# Designing a nanobody against HigA: reading an interface one substitution at a time

The target is the HigA family addiction module antitoxin from Pseudomonadota.

Target sequence: MTSLQVPVHPGEILKHEFLDELGLSAGRLARHIHVPRTRIERLVKEETSMTVDTATRLSKAFGTSVEFWINL

Starting nanobody: QVKLQESGGGLVQPGESLTLSCAVSVRDATPGIMGWYRQAPGKQREMVASIIYTGLAVYLDSVKGRFTVSRDNTKNTVKLQMNSLKPEDTAIYYCNALVLSTSYPRRYWGQGTQVTVSS

Modelled complex:
């Protein structure tokens, strides 16, 4: 985890606290929430921003608010 | 504030079954991930089974087909059904929860419950 003074990309949270910790692949998560694998892969590589659509699907999968993902 | 309470451990013979249960007490938050880790003497702690809010489960390869994790989102409980137990499954089993009540997720652990499979 980097310094608290540096903004954290939501893909970093998804990768470290969810995917890596569980041993859950981006592809398996993508299939579960019905998005293309590349969408999740690019997000965890921090190549794209968190979109409202992706945040909504993650919020349903993990039982969070949509705002949890958007406000990171 | 967040409390994890485990139950169900014990001493069994090979081939028998046990059910572990963990209640997660949390206010104004949702355990996004709940699961079970174990640690045997002289070994590092390892993830055994985890389950996300919608029921997607991930298992350690050596327990696939024998262990089943489930959760009840109304009670915030997670259970581990352990079938066909082997001496190699002997360990302290810890409940774990990733709580998503803030913009920074926090991970909490139970005290552990001993599972012993005699030879």

Both the structures and the binding outcomes described here are inferred from computed models; nothing was measured. Residues are numbered sequentially along each chain, not by an antibody scheme.

## CDR3 beside Phe18, Thr64 and Phe68

The first mutant carries L100T in CDR3, the binder's third loop. In the parent, Leu100 lies against the target's Phe18 and Phe68, both on helices, and against Thr64 in a loop. The mutant comes out ahead in the prediction and becomes the new parent. Thr100 keeps Thr64 and Phe68 but gives up Phe18, so the contacts alone don't explain the gain. Perhaps a smaller, more polar side chain suits the spot beside Thr64.

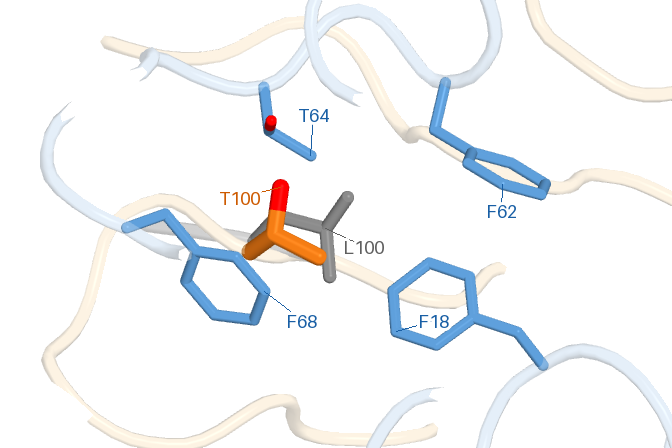
L100T, with the old side chain in gray, the new one in orange and the target's Phe18, Phe62, Thr64 and Phe68 in blue. The close-ups each come from a single predicted structure, whose polar contacts are dashed; the discussion ignores those that don't recur across predictions.

## CDR2 and CDR3 around Phe62 and Phe68

The next mutant combines Y53K in CDR2 with P105L in CDR3. Tyr53 shares a backbone-to-backbone hydrogen bond with the target's Ala61 and rests on Phe62 and Gly63; Pro105 touches Ile13, Glu17 and Phe68. Predicted binding is essentially unchanged, and the parent stays. Lys53 keeps only the backbone bond, while Leu105 swaps Ile13 for Phe18. A loss at one position may offset a gain at the other, but the pair can't be separated.

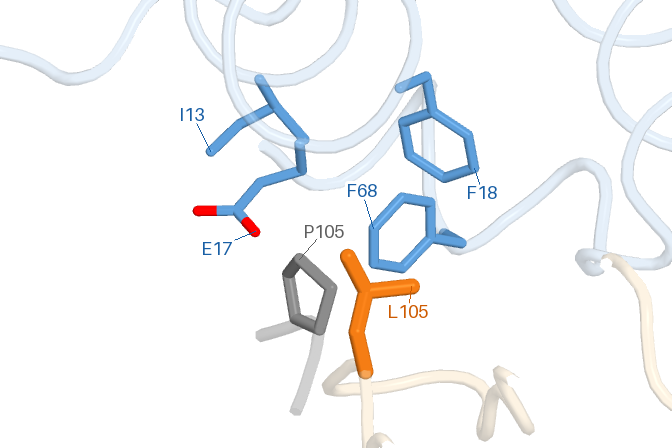
P105L beside the target's Ile13, Glu17, Phe18 and Phe68.

Y53N is now paired with L56M, both in CDR2. Tyr53 has the contacts just described, and Leu56 lies against the target's Leu24 and His32. This mutant ranks worse in the prediction, so the parent stays. Yet Asn53 keeps Tyr53's contacts and adds a side-chain hydrogen bond to the backbone of Lys60, and Met56 also reaches Arg28. The contacts don't explain the result, and neither substitution can be singled out.

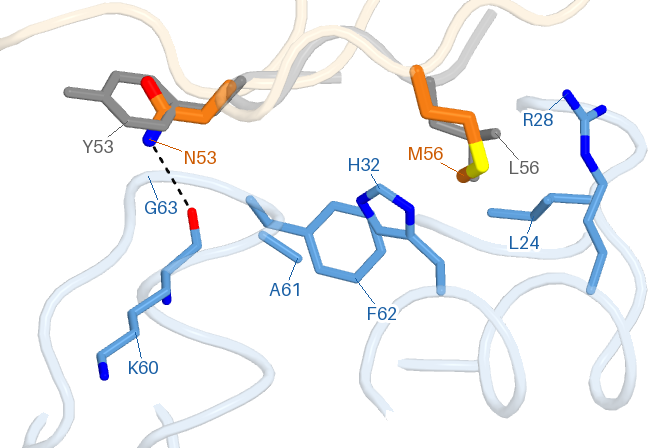
Y53N and L56M near the target's Leu24, Arg28, His32, Lys60, Ala61, Phe62 and Gly63.

S50V is a single substitution in CDR2, where Ser50 only grazes the target's Leu22. It is predicted to impair binding, and the parent is kept. Val50 makes a fuller contact with Leu22, so more hydrophobic contact doesn't bring a better prediction here. The likely reason is size: the site may have little room for more than serine's small side chain.

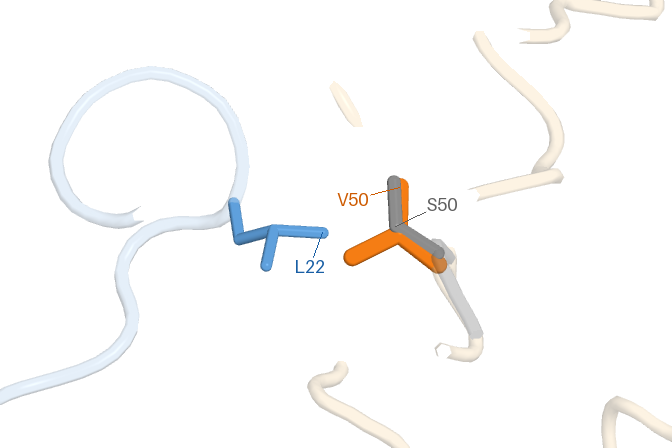
S50V facing the target's Leu22.

The next mutant joins T54V in CDR2 to T100F in CDR3. Thr54's side chain hydrogen-bonds to the target's His32 and to the backbone of Ala61, and its own backbone also bonds to that of Ala61. Thr100 touches Thr64 and Phe68. Predicted binding is much weaker, and the parent stays. Val54 keeps the backbone pairing but cannot make the side-chain hydrogen bonds; Phe100 reaches Phe18 and Phe62 but leaves Phe68. The lost polarity at 54 is a plausible cause, though the bulk at 100 may matter as much.

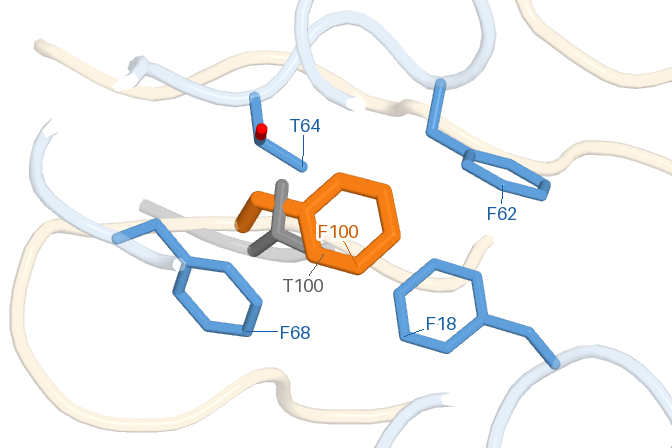
T100F among the target's Phe18, Phe62, Thr64 and Phe68.

Y53E and P105D come together next. Tyr53 rests on the target's Phe62 and Gly63, and Pro105 on Ile13, Glu17 and Phe68. The mutant falls far behind in the prediction, leaving the parent in place. Glu53 gains a side-chain hydrogen bond to the backbone of Gly63 but leaves Phe62. Asp105 sits close to Glu17, and two negative charges repel, which probably contributes; the share due to Y53E is unknown.

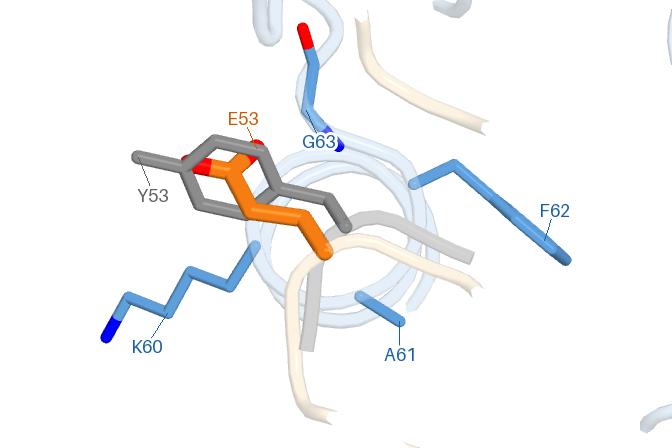
Y53E near the target's Lys60, Ala61, Phe62 and Gly63.

## The hydrophobic patch and the base of CDR3

I33Y in CDR1 is combined with I52W in CDR2. Ile33 lies against the target's Phe18, Leu22 and Phe62, and Ile52 against Ala61 and Phe62. This pair is predicted to weaken binding greatly, and the parent remains. The model doesn't place the binder reliably enough for its new contacts to be read. Two large aromatic side chains may be too bulky for a patch that held two isoleucines, but the pair doesn't show which one matters more.

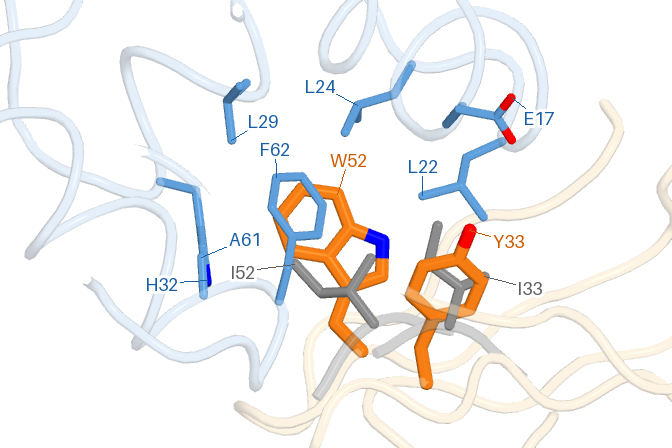
I33Y and I52W around the target's Glu17, Leu22, Leu24, Leu29, His32, Ala61 and Phe62.

L98F and P105S both fall in CDR3. Leu98 touches the target's Phe18; Pro105 touches Ile13, Glu17 and Phe68. The prediction shows no real change, so the parent stays. Phe98 still meets Phe18, while Ser105 keeps only Phe68. The site may tolerate these changes, or their effects may cancel.

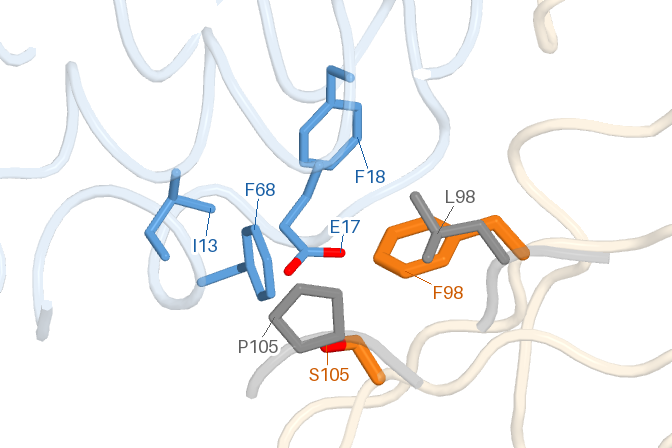
L98F and P105S near the target's Ile13, Glu17, Phe18 and Phe68.

## CDR2 around Leu24, Arg28 and His32

L56F stands alone. Leu56, in CDR2, touches the target's Leu24 and His32. Predicted binding is weaker, and the parent stays. Phe56 meets the same two residues, but nearby the hydrogen bond from Ala57's backbone to Arg28 disappears, as does Thr54's side-chain bond to the backbone of Ala61. The larger aromatic ring may disturb its neighbors.

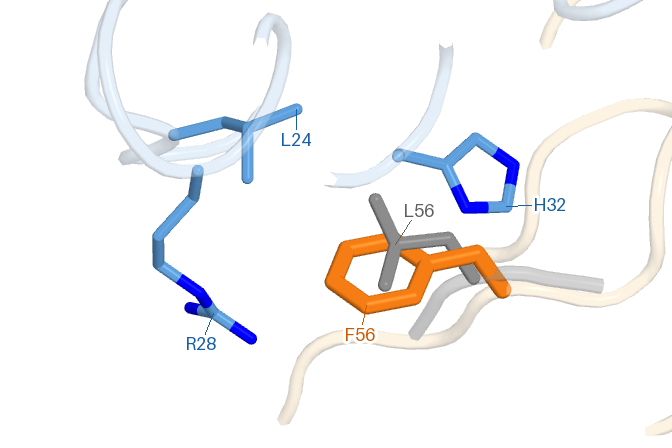
L56F beside the target's Leu24, Arg28 and His32.

A29G in CDR1 is paired with P105V in CDR3. Ala29 has no steady contact with the target, while Pro105 touches Ile13, Glu17 and Phe68. The mutant ranks better in the prediction, and both substitutions pass to the new parent. Val105 keeps Phe68 and adds Leu4, but loses Ile13 and Glu17; nearby, Thr30 regains Gly63. These mixed changes don't clearly explain the gain, nor can it be assigned to either substitution.

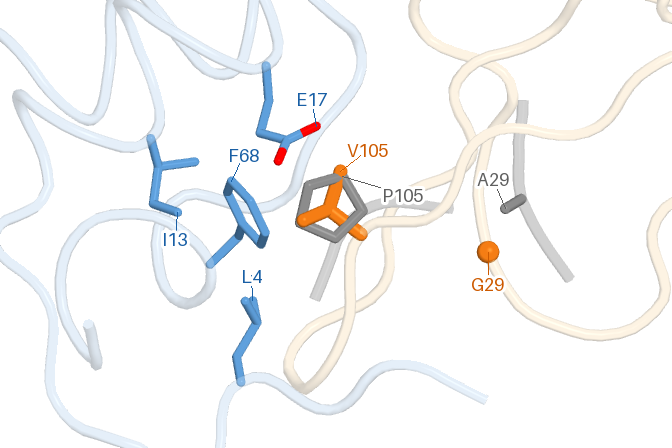
A29G and P105V, with the target's Leu4, Ile13, Glu17 and Phe68.

T54L and L56E change two CDR2 positions. Thr54 hydrogen-bonds to the target's His32 and Ala61; Leu56 touches Leu24 and His32. The result is a much worse predicted rank, and the parent stays. Glu56 forms a salt bridge with Arg28 and a hydrogen bond to His32, but leaves Leu24, while Leu54 cannot make threonine's side-chain hydrogen bonds. The new charge pairing evidently doesn't make up for whatever the pair loses in the model.

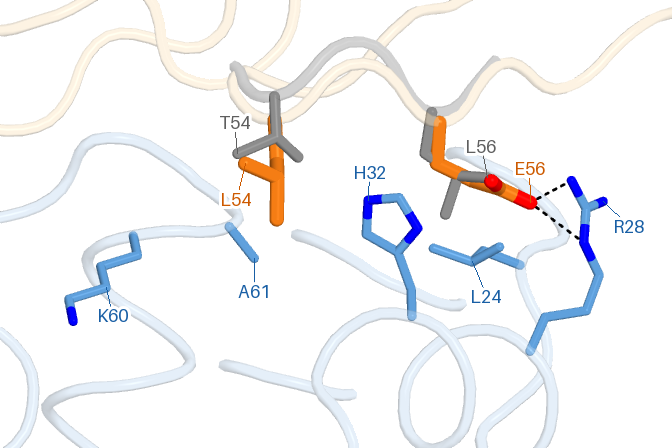
T54L and L56E near the target's Leu24, Arg28, His32, Lys60 and Ala61.

I52M tests one CDR2 position by itself. Ile52 rests on the target's Ala61 and Phe62. The substitution is predicted to impair binding severely, and the parent is retained. Met52 keeps both contacts and adds Leu22, so the direct contacts don't account for the drop. Its longer side chain may fit this position poorly.

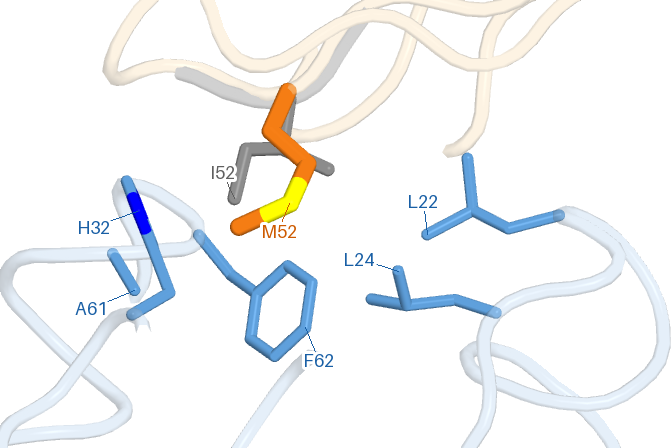
I52M with the target's Leu22, Leu24, His32, Ala61 and Phe62.

L56S in CDR2 is joined by Y104H in CDR3. Leu56 touches the target's Leu24 and His32; Tyr104 makes only slight contact with Thr2, Leu4 and Phe68. The mutant lands far behind in the prediction, and the parent stays. Ser56 just brushes His32, and His104 just brushes Phe68. Losing leucine's hydrophobic contact with Leu24 is a likely factor, though Y104H may contribute.

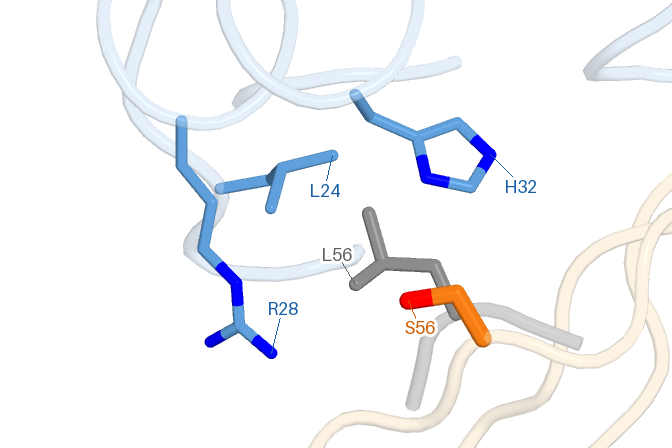
L56S beside the target's Leu24, Arg28 and His32.

T54D and V58I are both in CDR2. Thr54 hydrogen-bonds to the target's His32 and Ala61, while Val58 touches Leu24. Together they are predicted to strengthen binding, and both enter the new parent. Asp54 keeps the His32 hydrogen bond and the backbone pairing with Ala61, and Ile58 moves its contact to Leu22. A negative charge may suit His32, which can carry a positive one, but V58I could also be responsible.

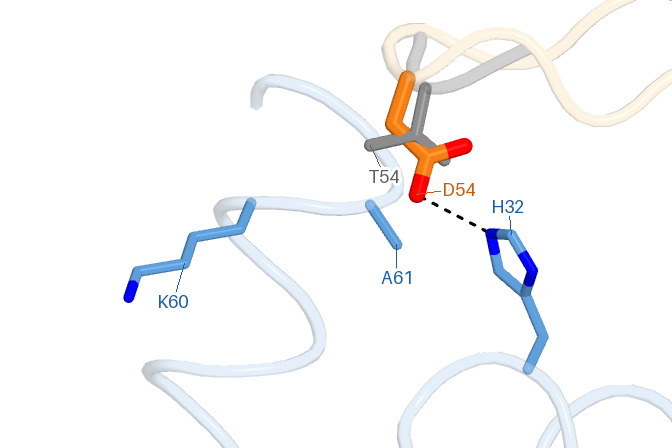
T54D near the target's His32, Lys60 and Ala61.

L56G in CDR2 comes with S101H in CDR3. Leu56 again touches the target's Leu24 and His32, and Ser101 only skims Phe68. Predicted binding is weaker, so the parent stays. Gly56 has no side chain and just grazes His32; His101 adds nothing firm. The missing hydrophobic contact at 56 probably counts, although S101H isn't ruled out.

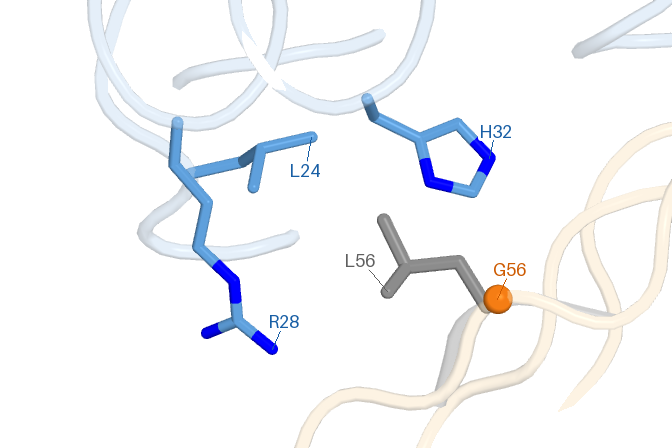
L56G beside the target's Leu24, Arg28 and His32.

S50F and L56I again pair two CDR2 positions. Ser50 grazes the target's Leu22, and Leu56 touches Leu24 and His32. The mutant ranks much worse in the prediction, and the parent remains. Phe50 makes fuller contact with Leu22, while Ile56 keeps His32 but loses Leu24. Crowding at 50 is a plausible cause, but the change at 56 may add to it.

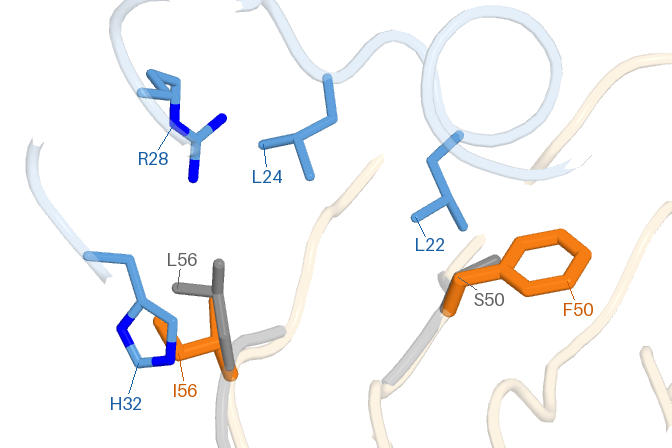
S50F and L56I near the target's Leu22, Leu24, Arg28 and His32.

## The middle of CDR2 and the end of CDR3

I52Y is another single substitution in CDR2. In the current parent, Ile52 touches the target's Leu22, Ala61 and Phe62. Predicted binding is far weaker, and the parent stays. Tyr52 reaches Leu24, Leu29 and His32 but leaves Leu22 and Ala61, and both Ile33 and Leu56 lose a contact. The larger side chain may be displacing its neighbors.

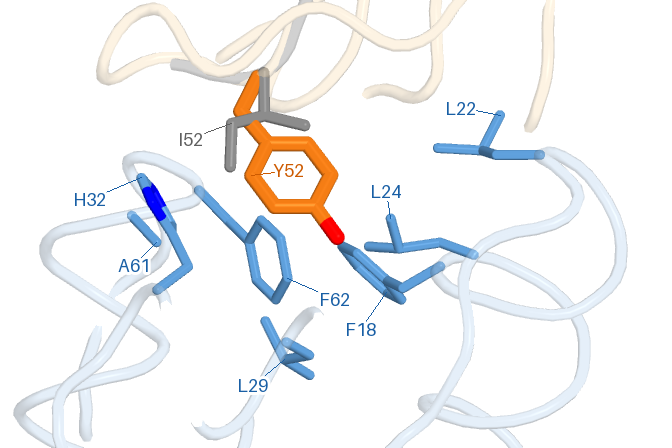
I52Y among the target's Phe18, Leu22, Leu24, Leu29, His32, Ala61 and Phe62.

V105I and R107N sit near the end of CDR3. Val105 touches the target's Glu17 and Phe68; Arg107's side chain hydrogen-bonds to the backbone of Glu17 and lies against Glu21. The prediction barely moves, so the parent stays. Ile105 adds Leu4 and Phe18, while Asn107 has no steady contact and Tyr37's hydrogen bond to Glu21 is lost. The added hydrophobic contact may offset those losses.

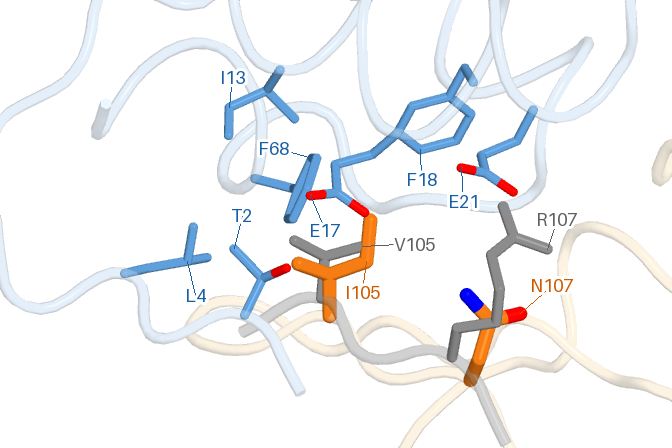
V105I and R107N near the target's Thr2, Leu4, Ile13, Glu17, Phe18, Glu21 and Phe68.

## The whole interface

The best design overall is therefore the parent carrying A29G, T54D, V58I, L100T and P105V. It is predicted to bind far better than the starting nanobody, and its interface is modelled with confidence.

Best design: QVKLQESGGGLVQPGESLTLSCAVSVRDGTPGIMGWYRQAPGKQREMVASIIYDGLAIYLDSVKGRFTVSRDNTKNTVKLQMNSLKPEDTAIYYCNALVTSTSYVRRYWGQGTQVTVSS

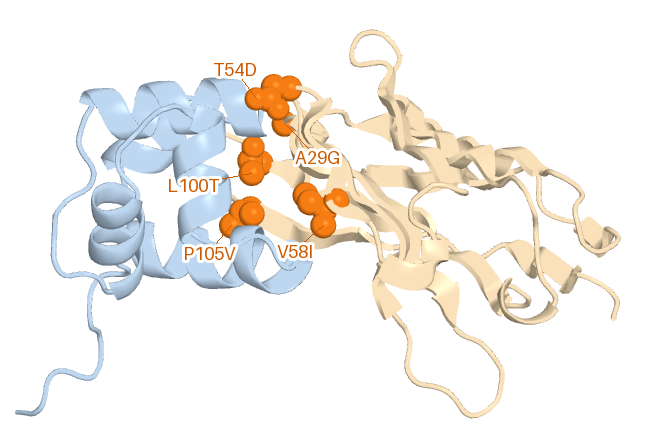
The whole complex, with the target in pale blue, the binder in pale orange and the side chains that differ from the start as orange spheres.

## What this target wants from a binder

The predictions favor a hydrophobic center with polar contacts around it. Binder position 52 gives the clearest lesson: keep isoleucine against the target's Ala61 and Phe62, since methionine and tyrosine each do much worse alone. Position 56 favors leucine beside Leu24 and His32. All six replacements rank worse, though only phenylalanine was tried alone. Position 50 favors a small side chain, as valine alone weakens predicted binding despite touching Leu22 more fully.

At position 54, the predictions favor a side chain that can hydrogen-bond to His32. Threonine and aspartate do so, while the mutants with valine or leucine fall far behind, always alongside another change. At position 100, threonine ranks better than leucine in a direct comparison, and phenylalanine appears only in a poor pair.

Position 105 seems to accept several uncharged side chains, with valine in the best design; a negative charge near Glu17 is best avoided. Tyr53, Ile33, Leu98 and Arg107 are sensible to keep, but none was tested alone. Across the interface, extra contacts are a poor guide by themselves: several substitutions gain them and still rank worse.